# Nanobody design against a PqqD family protein

The target is a PqqD family protein from Eisenbacteria bacterium.

Target sequence: MLSYDWRHPERVVPWKPRHRFRVTEAGRSAFDDYSRVLKLAQDASNPREALDGAKTAWAEPFKLRTSDGIVLEDLVSGRTCLADIAETLAACDLTLREARGAIDRLLAASLIESVDPLPGS

Starting nanobody, numbered sequentially like the target: EVQLVESGGGLVQPGGSLRLSCAASGGTSSNSAMGWFRQAPGKEREFVAAIGSLTGFQAYADSVKGRFTISADNSKNTAYLQMNSLKPEDTAVYYCAKVDSNNNIDWGQGTLVTVSS

The predicted pose of the binder on its target:
């Protein structure tokens, strides 16, 4: 029996900019493996191909996009909300809409969780 | 300090198989990643495969995907590289690498794989 949050991934009500999230234990483990495998791949003579392959292999089991790691990384670094990550998104050519999609996918994968009460309660 | 010892290299005919092992000692198996690189004579070292110790996800270079399989036995602090359908262009010294919780990379001494008829 599958149980989906019906507000995900095409959420009807967008996350408010100051709504807080935190990384779960599973999210920390997934990020730590990601970060370390990318460190190995970066040391290669052809790092672009190695990095792209590693990001794809990491994202697929969680049903993530490869860019979702950018959002997860910011949350691991101690940022808690969309307002806090806006500068990173601009630097990485990601829109706020794309970041909201990443949040929804990370929540669905149980890599992050909401700190604040869910909207519509 | 982590020490890595590779084994399992040797001479094999095209189409053959080899299994490389990399035993790590002096470190922890948690919060780490292990991988394999190779360096052919006159070429730069290239990435072959890596595995994360916490989730077990695996990454591969395009040139070996479908032919090589990386695995790990965390209880033995050992990574393995199963190499199938070997080709002469796979001839290289294969190096094991490990990234620990301090984000340092440790390297093994290498094991030679020669694919030739």
């Amino acid at each position: 029996m599958l149980s989906y949050d019906w507000r995900h991934p095409e959420r009807v009500v967008p996350w408010k900019p100051r709504h807080r999230f935190r990384v779960t234990e599973a999210g920390r483990s997934a990020f730590d493996d990601y970060s370390r495998v990318l460190k190995l791949a970066q040391d290669a003579s052809n790092p672009r191909e190695a990095l792209d392959g590693a990001k794809t292999a990491w994202a697929e089991p969680f049903k993530l996009r490869t860019s979702d790691g950018i959002v997860l990384e910011d949350l691991v670094s101690g940022r808690t909300c969309l307002a806090d990550i806006a500068e990173t998104l601009a630097a990485c050519d990601l829109t706020l809409r794309e970041a909201r999609g990443a949040i929804d996918r990370l929540l669905a994968a149980s890599l992050i969780e909401s700190v604040d009460p869910l909207p519509g309660s | 300090e982590v020490q890595l010892v590779e084994s399992g290299g040797g001479l094999v005919q095209p189409g053959g198989s080899l299994r490389l092992s990399c035993a790590a000692s002096g470190g922890t198996s948690s919060n780490s990643a292990m991988g394999w690189f190779r360096q052919a004579p006159g070429k730069e070292r290239e990435f072959v495969a890596a595995i994360g110790s916490l989730t077990g996800f695996q990454a591969y270079a395009d040139s070996v995907k479908g032919r090589f399989t990386i695995s790990a036995d965390n209880s033995k602090n050992t990574a393995y590289l199963q190499m199938n359908s070997l080709k002469p262009e796979d001839t290289a010294v294969y190096y094991c690498a490990k990234v620990d919780s301090n984000n340092n990379i440790d390297w093994g001494q290498g094991t030679l794989v020669t694919v030739s008829s």

Nothing was measured in a laboratory: the structures and outcomes alike were computed predictions.

## The CDR loops along the target helix

Trial 1 made L54->E + I105->T in the starting binder, the first baseline. L54 in CDR2 had packed on the target's S29, D32 and D33, and I105 in CDR3 on its K39, L40 and D43. With both in place, the binder was predicted to bind better, and it became the baseline. E54 kept the contacts with S29 and D33, while T105 only grazed K39 and D43. The binder's G56 and S101 gained backbone hydrogen bonds to the target's D33 and R36, perhaps outweighing a lost salt bridge from binder R45 to target D43. Neither mutation could be credited alone.

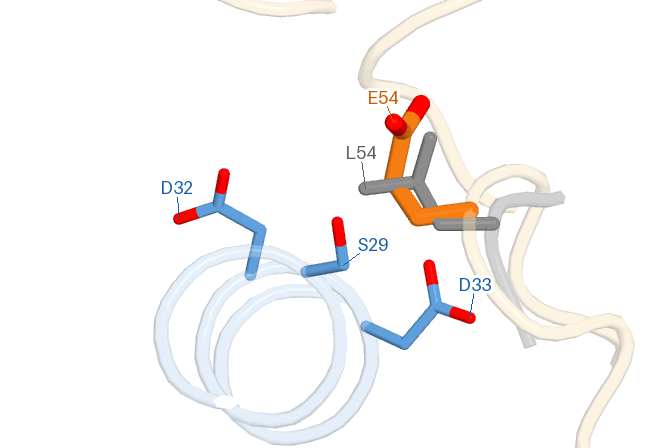
L54->E beside target S29, D32 and D33, with the old side chain gray, the new one orange and target residues blue. In every panel, a dashed line is a polar contact in that particular model; the text follows the consensus of the predictions, so the two can differ.

Trial 2 made A50->V in CDR2, where the alanine rested on the target's V37. Compared with the baseline, this produced looser predicted binding. Valine also reached the target's L40, but the binder's F47 and V99 lost their packing on target A41 and R36, respectively. The branched side chain probably crowded an already close fit.

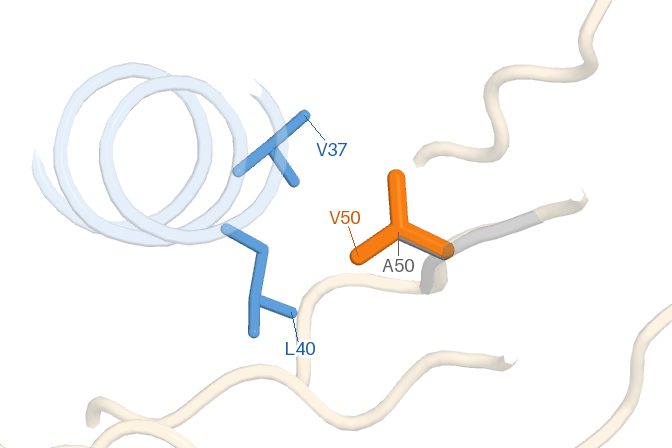
A50->V with target V37 and L40.

Trial 3 made N31->S + S53->K. The backbones of N31 in CDR1 and S53 in CDR2 had hydrogen-bonded to the target's R36 and D33, respectively. Predicted binding worsened. Each position still bonded to its partner, but the lysine formed no salt bridge despite the nearby acid. The binder's G56 lost its bond to D33, suggesting a disturbed CDR2 loop.

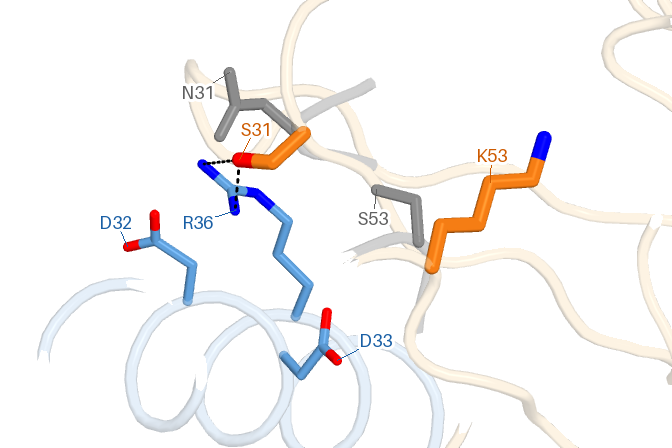
N31->S + S53->K with target D32, D33 and R36.

Trial 4 made S32->D + A50->P + F57->Y + N103->R. The binder's S32 had skimmed the target's D33 and R36, A50 had touched V37, and N103 had contacted K39. F57 had lain against target D33, V37, A57 and W58. With these mutations, the binder was expected to bind far worse, and no reliable pose emerged. Proline may have distorted its strand, or the new charges may have been repelled by D33 and K39, but the causes could not be separated.

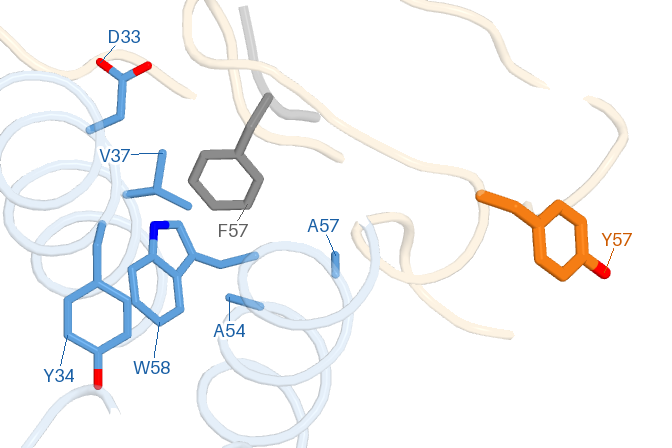
F57->Y, laid onto the earlier design's pose, with target Y34, V37, A57 and W58.

Trial 5 made N31->F + S32->I in CDR1, replacing the residue bonded to the target's R36 and its lightly engaged neighbor. The pair produced much looser predicted binding. I32 packed on target D32 and R36, but F31 found no stable partner, and the backbone bond from position 31 disappeared. Hydrophobic bulk seemed a poor exchange for a hydrogen bond on this charged patch.

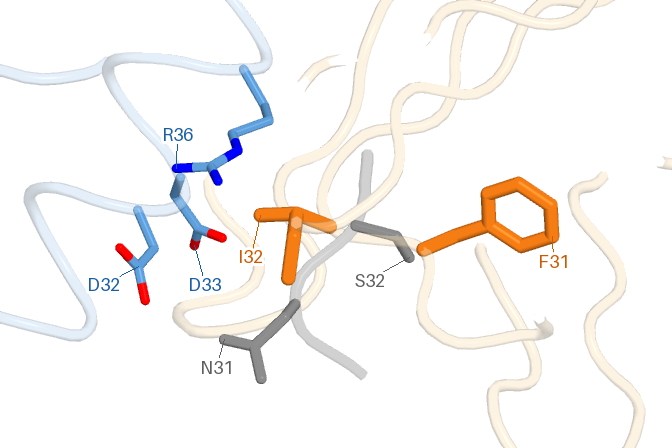
N31->F + S32->I with target D32, D33 and R36.

Trial 6 made T105->V, where the threonine brushed the target's K39 and D43. Modelled binding worsened. Valine packed on K39, but the binder's D100 and S101 lost their backbone bonds to target R36, and W107 left target D43. Because valine is nearly threonine's shape, the result suggested that the hydroxyl helped position CDR3 beside these charged residues.

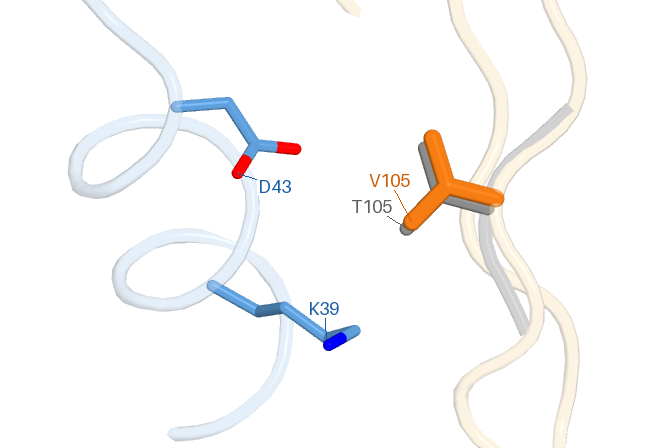
T105->V with target K39 and D43.

## CDR2 and its flanking strands

Trial 7 made A59->T in CDR2, where the alanine touched the target's A54. With threonine in place, the binder was predicted to bind better, and the mutation was carried forward. T59 kept that packing and hydrogen-bonded to the backbone of target G53 and A54, while the binder's F57 also settled against A54. Small helix residues leave their backbone accessible, which probably suited a short side chain bearing a hydroxyl.

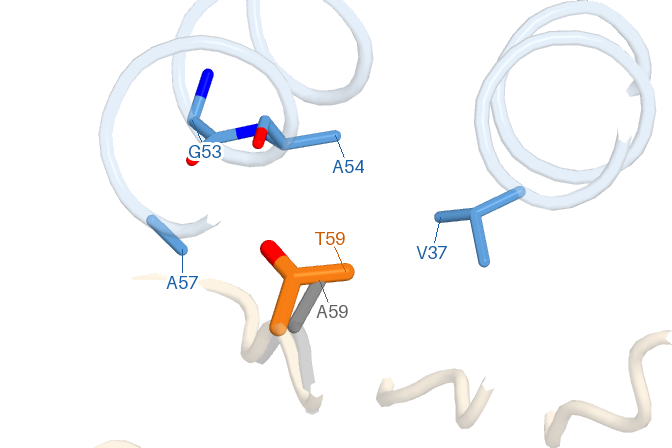
A59->T with target V37, G53, A54 and A57.

Trial 8 made I51->L at a CDR2 position that scarcely reached the target's V37. This produced about the same predicted binding, and the baseline stayed. Leucine was equally peripheral. The binder's G56 lost its bond to target D33 and F57 its contact with target A54, apparently at little cost.

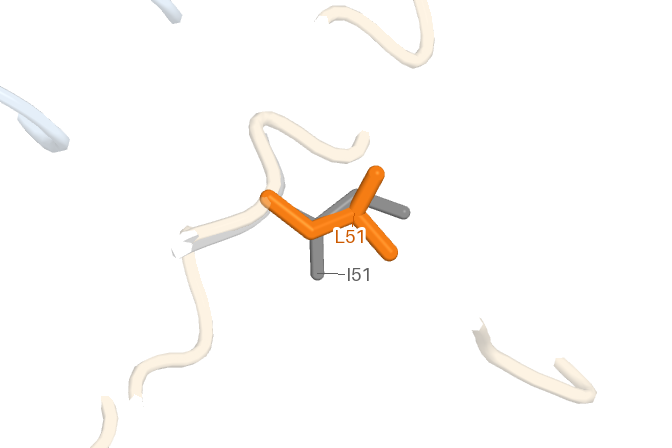
I51->L, with no target residue close enough to be drawn.

Trial 9 made G56->S, where the glycine backbone bonded to the target's D33. Predicted binding held, and the baseline was retained. Serine made the same bond, which required no particular side chain. The binder's F57 gained packing on target Y34 while T59 lost its bond to target A54, changes that may have offset each other.

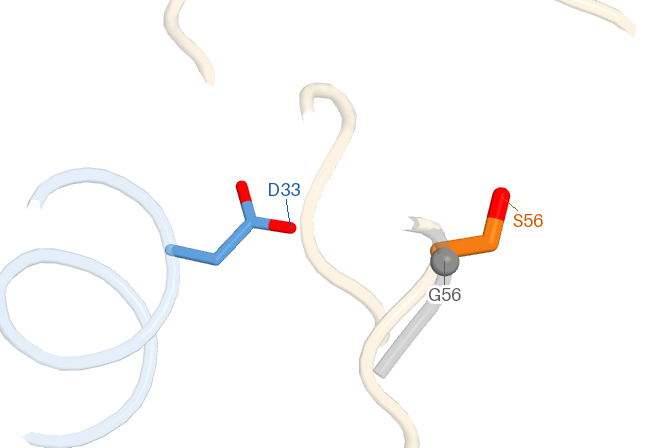
G56->S with target D33.

## The binder face over V37 and L40

Trial 10 made A50->E + S101->Q. The binder's A50 had packed on the target's V37, and the S101 backbone had bonded to its R36. With both mutations, the binder was expected to bind far worse, and it could not be placed with confidence. Burying a large, charged glutamate against V37 was a likely cause, consistent with the cost of valine here, although Q101 was not tested separately.

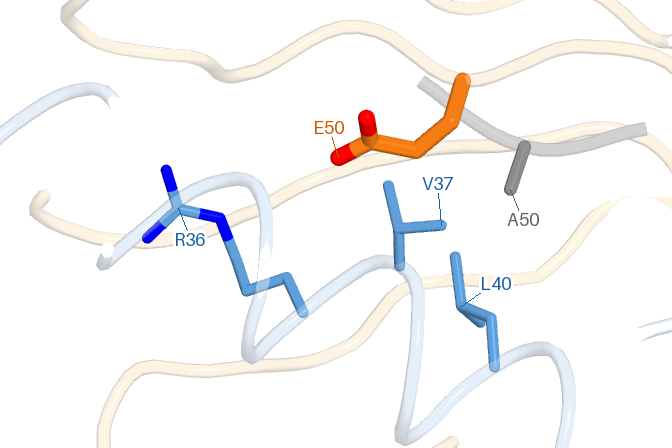
A50->E with target R36, V37 and L40.

Trial 11 made E54->L + F57->M + T59->A + S101->A. E54 had touched the target's S29 and D33, and F57 its D33, V37, A54, A57 and W58. T59 had bonded to target G53 and A54, and S101 to R36. The combination produced much looser predicted binding. L54 and A101 kept their backbone bonds, but A59 gave up the hydroxyl bonds gained in trial 7. M57 reached target Y34 while leaving A54 and A57. Undoing T59 probably contributed, but the individual costs remained unknown.

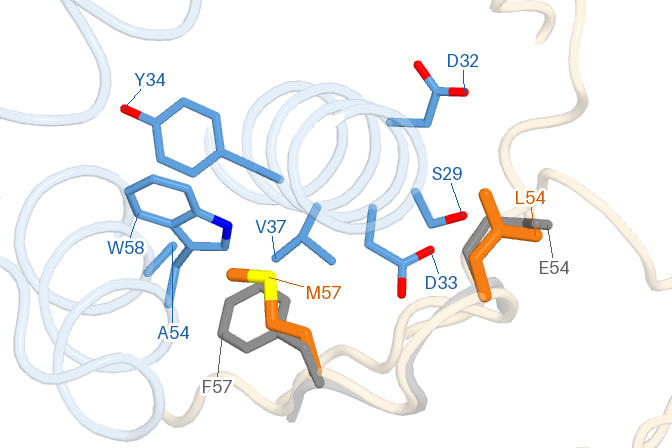
F57->M + E54->L with target S29, D33, Y34, V37 and W58.

Trial 12 made E54->D + F57->P in CDR2. The glutamate had met the target's S29 and D33, and the phenylalanine had spanned its V37, A57 and W58. Predicted binding worsened sharply, leaving no dependable pose. Proline would remove much of that packing and constrain the backbone, while the shorter aspartate might hold its charge nearer the target's acids.

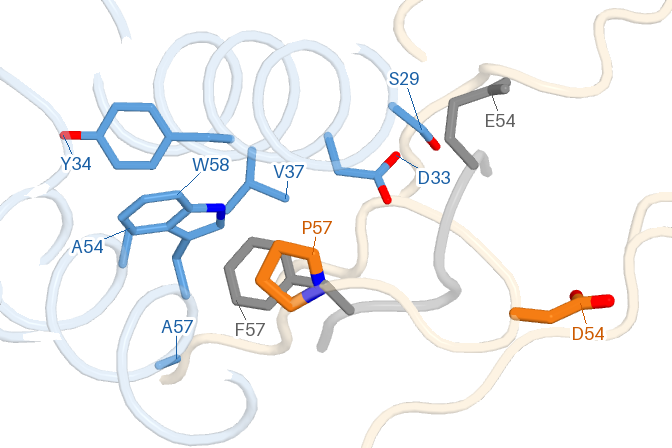
F57->P + E54->D with target S29, D33, V37 and W58.

Trial 13 made G35->D at the end of CDR1, where the glycine lay just within reach of the target's L40. With this single mutation, the binder was predicted to bind far worse, and no pose was trustworthy. The glycine's sparse contacts probably understated its role: lacking a side chain, it left room for L40, whereas aspartate put bulk and charge into a hydrophobic space.

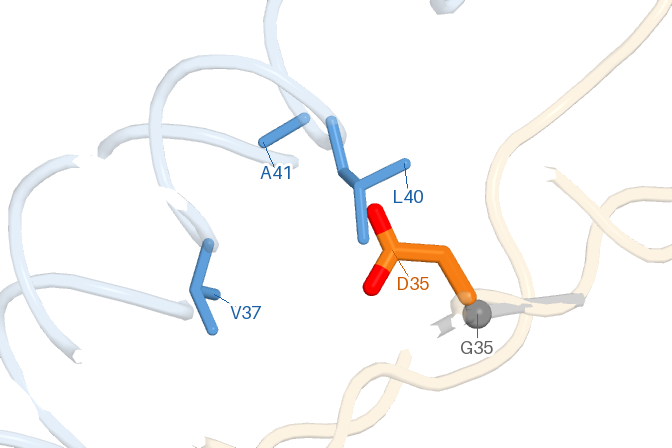
G35->D, laid onto the earlier design's pose, with target V37, L40 and A41.

## The rim around D32, D33 and R36

Trial 14 made N31->R + T55->I + F57->M + N103->F. N31 had bonded to the target's R36, and T55 had packed on its S29 and D33 and bonded to D33 through both backbone and hydroxyl. F57 had covered the patch around target V37 and W58, and N103 had touched K39. Together these produced tighter predicted binding, and the design became the baseline.

R31 formed a salt bridge with target D32 and kept the backbone bond to R36, despite their like charges. I55 lost the hydroxyl bond but reached target A30 and F62. M57 added target Y34 and a backbone bond to D33, and F103 lay across target S35, R36 and K39, whose long side chains offer a ring nonpolar surface. Broader packing and charge pairing plausibly combined, but no mutation was isolated. M57 had also appeared in trial 11, so it evidently did not decide the outcome alone.

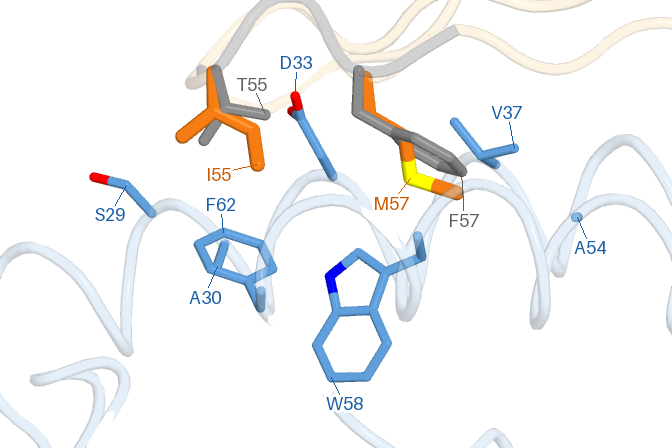
F57->M + T55->I with target A30, D33, V37, W58 and F62.

Trial 15 made R31->Y + E54->I + I55->T + F103->N. R31 had paired with the target's D32, E54 had touched S29 and D33, I55 had reached A30 and F62, and F103 had covered S35, R36 and K39. Modelled binding worsened greatly. Y31 only skimmed target S29 and D32, T55 withdrew to D33, and N103 retained just K39, while I54 preserved the packing and backbone bond at its position. Losing the salt bridge and the broader packing together probably explained the decline.

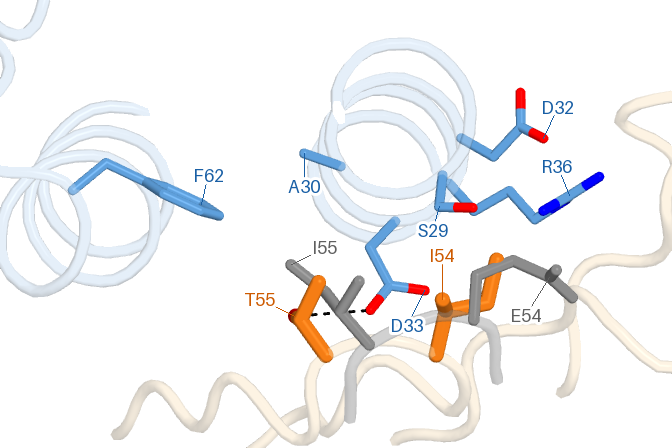
I55->T + E54->I with target S29, A30, D33 and F62.

## The base of CDR1 and the CDR2 turn

Trial 16 made M34->V in CDR1, where the methionine made only glancing contact with the target's L40. With valine in place, the binder was expected to bind about equally, so the baseline stood. The contact stayed marginal, as would suit a side chain facing the nanobody's core. A hydrogen bond from binder T105 to target K39 disappeared without evident penalty.

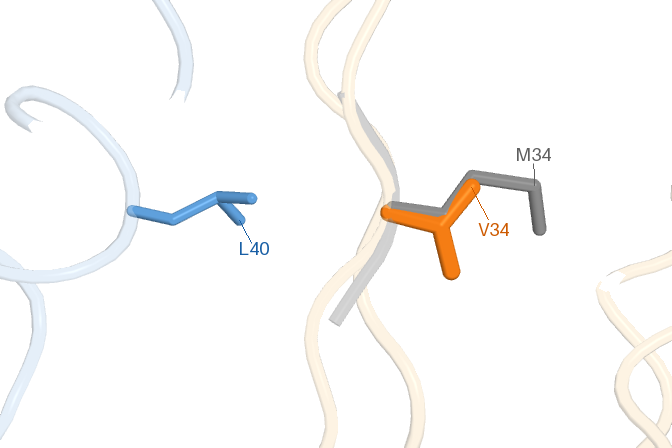
M34->V with target L40.

Trial 17 made M34->T + I55->S. M34 had hardly touched the target's L40, whereas I55 had packed on its S29, A30, D33 and F62. The pair produced looser predicted binding. T34 remained marginal, and S55 hydrogen-bonded to D33 but lost all of that packing. The missing hydrophobic contact was the likelier cause, though a polar residue at position 34 might also have unsettled the fold.

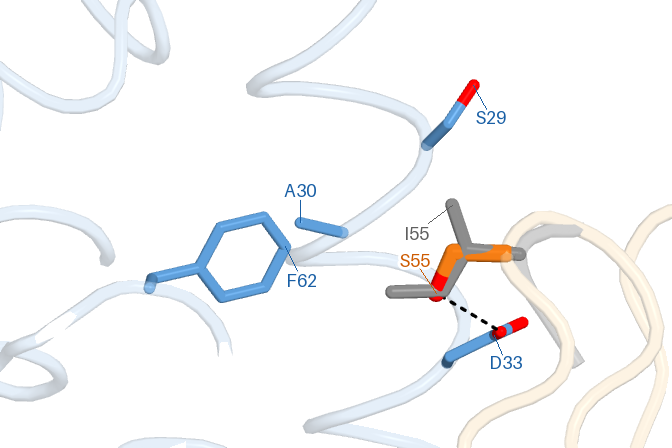
I55->S with target S29, A30, D33 and F62.

Trial 18 made G52->D in CDR2, where the glycine lightly touched the target's D33 and V37. Predicted binding worsened substantially. The new carboxylate sat close to D33, and the binder's R31 switched its salt bridge from target D32 to D33. Repulsion and crowding probably disturbed a site that engaged much of the CDR2 backbone.

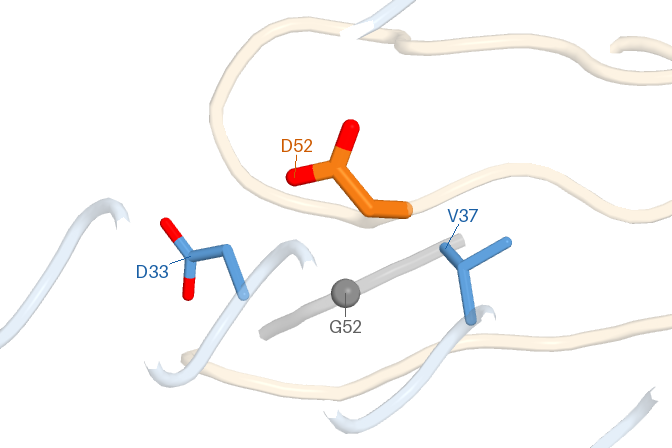
G52->D with target D33 and V37.

Trial 19 made G35->Y + S53->G. The binder's G35 had grazed the target's L40, and the S53 backbone had bonded to its D33. With both in place, the binder was predicted to bind far worse, and its pose was unresolved. Like aspartate in trial 13, tyrosine probably overfilled the space beside L40, although G53 may also have loosened the binder's loop.

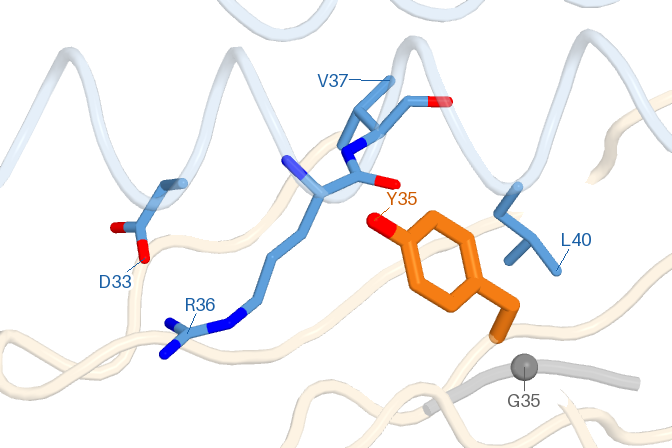
G35->Y with target D33, R36, V37 and L40.

## The complete interface

The best design was that of trial 14, carrying N31->R + L54->E + T55->I + F57->M + A59->T + N103->F + I105->T. It was predicted to bind far better than the starting nanobody, with a confidently modelled interface.

Final sequence: EVQLVESGGGLVQPGGSLRLSCAASGGTSSRSAMGWFRQAPGKEREFVAAIGSEIGMQTYADSVKGRFTISADNSKNTAYLQMNSLKPEDTAVYYCAKVDSNFNTDWGQGTLVTVSS

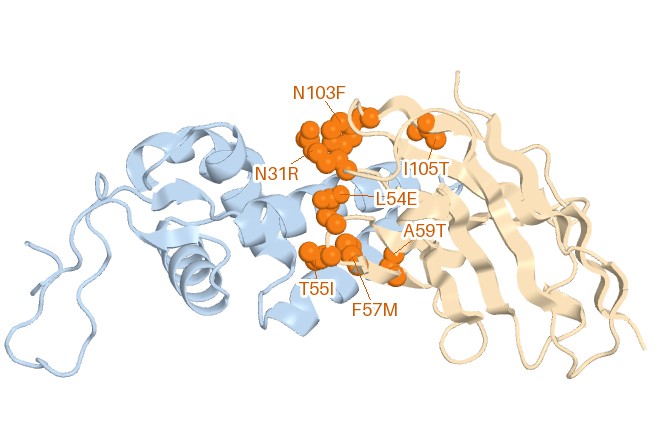
The final complex, with the target pale blue, the binder pale orange and side chains that differ from the start as orange spheres.

The predictions favored a binder that fitted closely along the target helix bearing D33, R36, V37 and L40. The binder's backbone supplied most of the hydrogen bonds, from positions 53 to 57 to D33 and from positions 31, 100 and 101 to R36. Framework residues F37, E44, R45, F47 and W107 held the stretch from target L40 to S45, though none was varied.

At the center, the predictions favored very small binder side chains: G35, A50 and G52. Short hydroxyl side chains were preferred at the edges, with T59 reaching the backbone of target G53 and T105 lying beside target K39. Single mutations supported each of these choices.

Other preferences rested on combined mutations: a positive residue at binder position 31 for target D32, hydrophobic residues at 55 and 57 for the surface including target Y34, W58 and F62, and an aromatic ring at 103 over target R36 and K39. Conservative changes at binder positions 34, 51 and 56 made little predicted difference.

The models argued against adding bulk or charge opposite target V37 and L40, placing an acid at binder position 52 beside target D33, and surrendering backbone hydrogen bonds to target R36 for extra hydrophobic contact.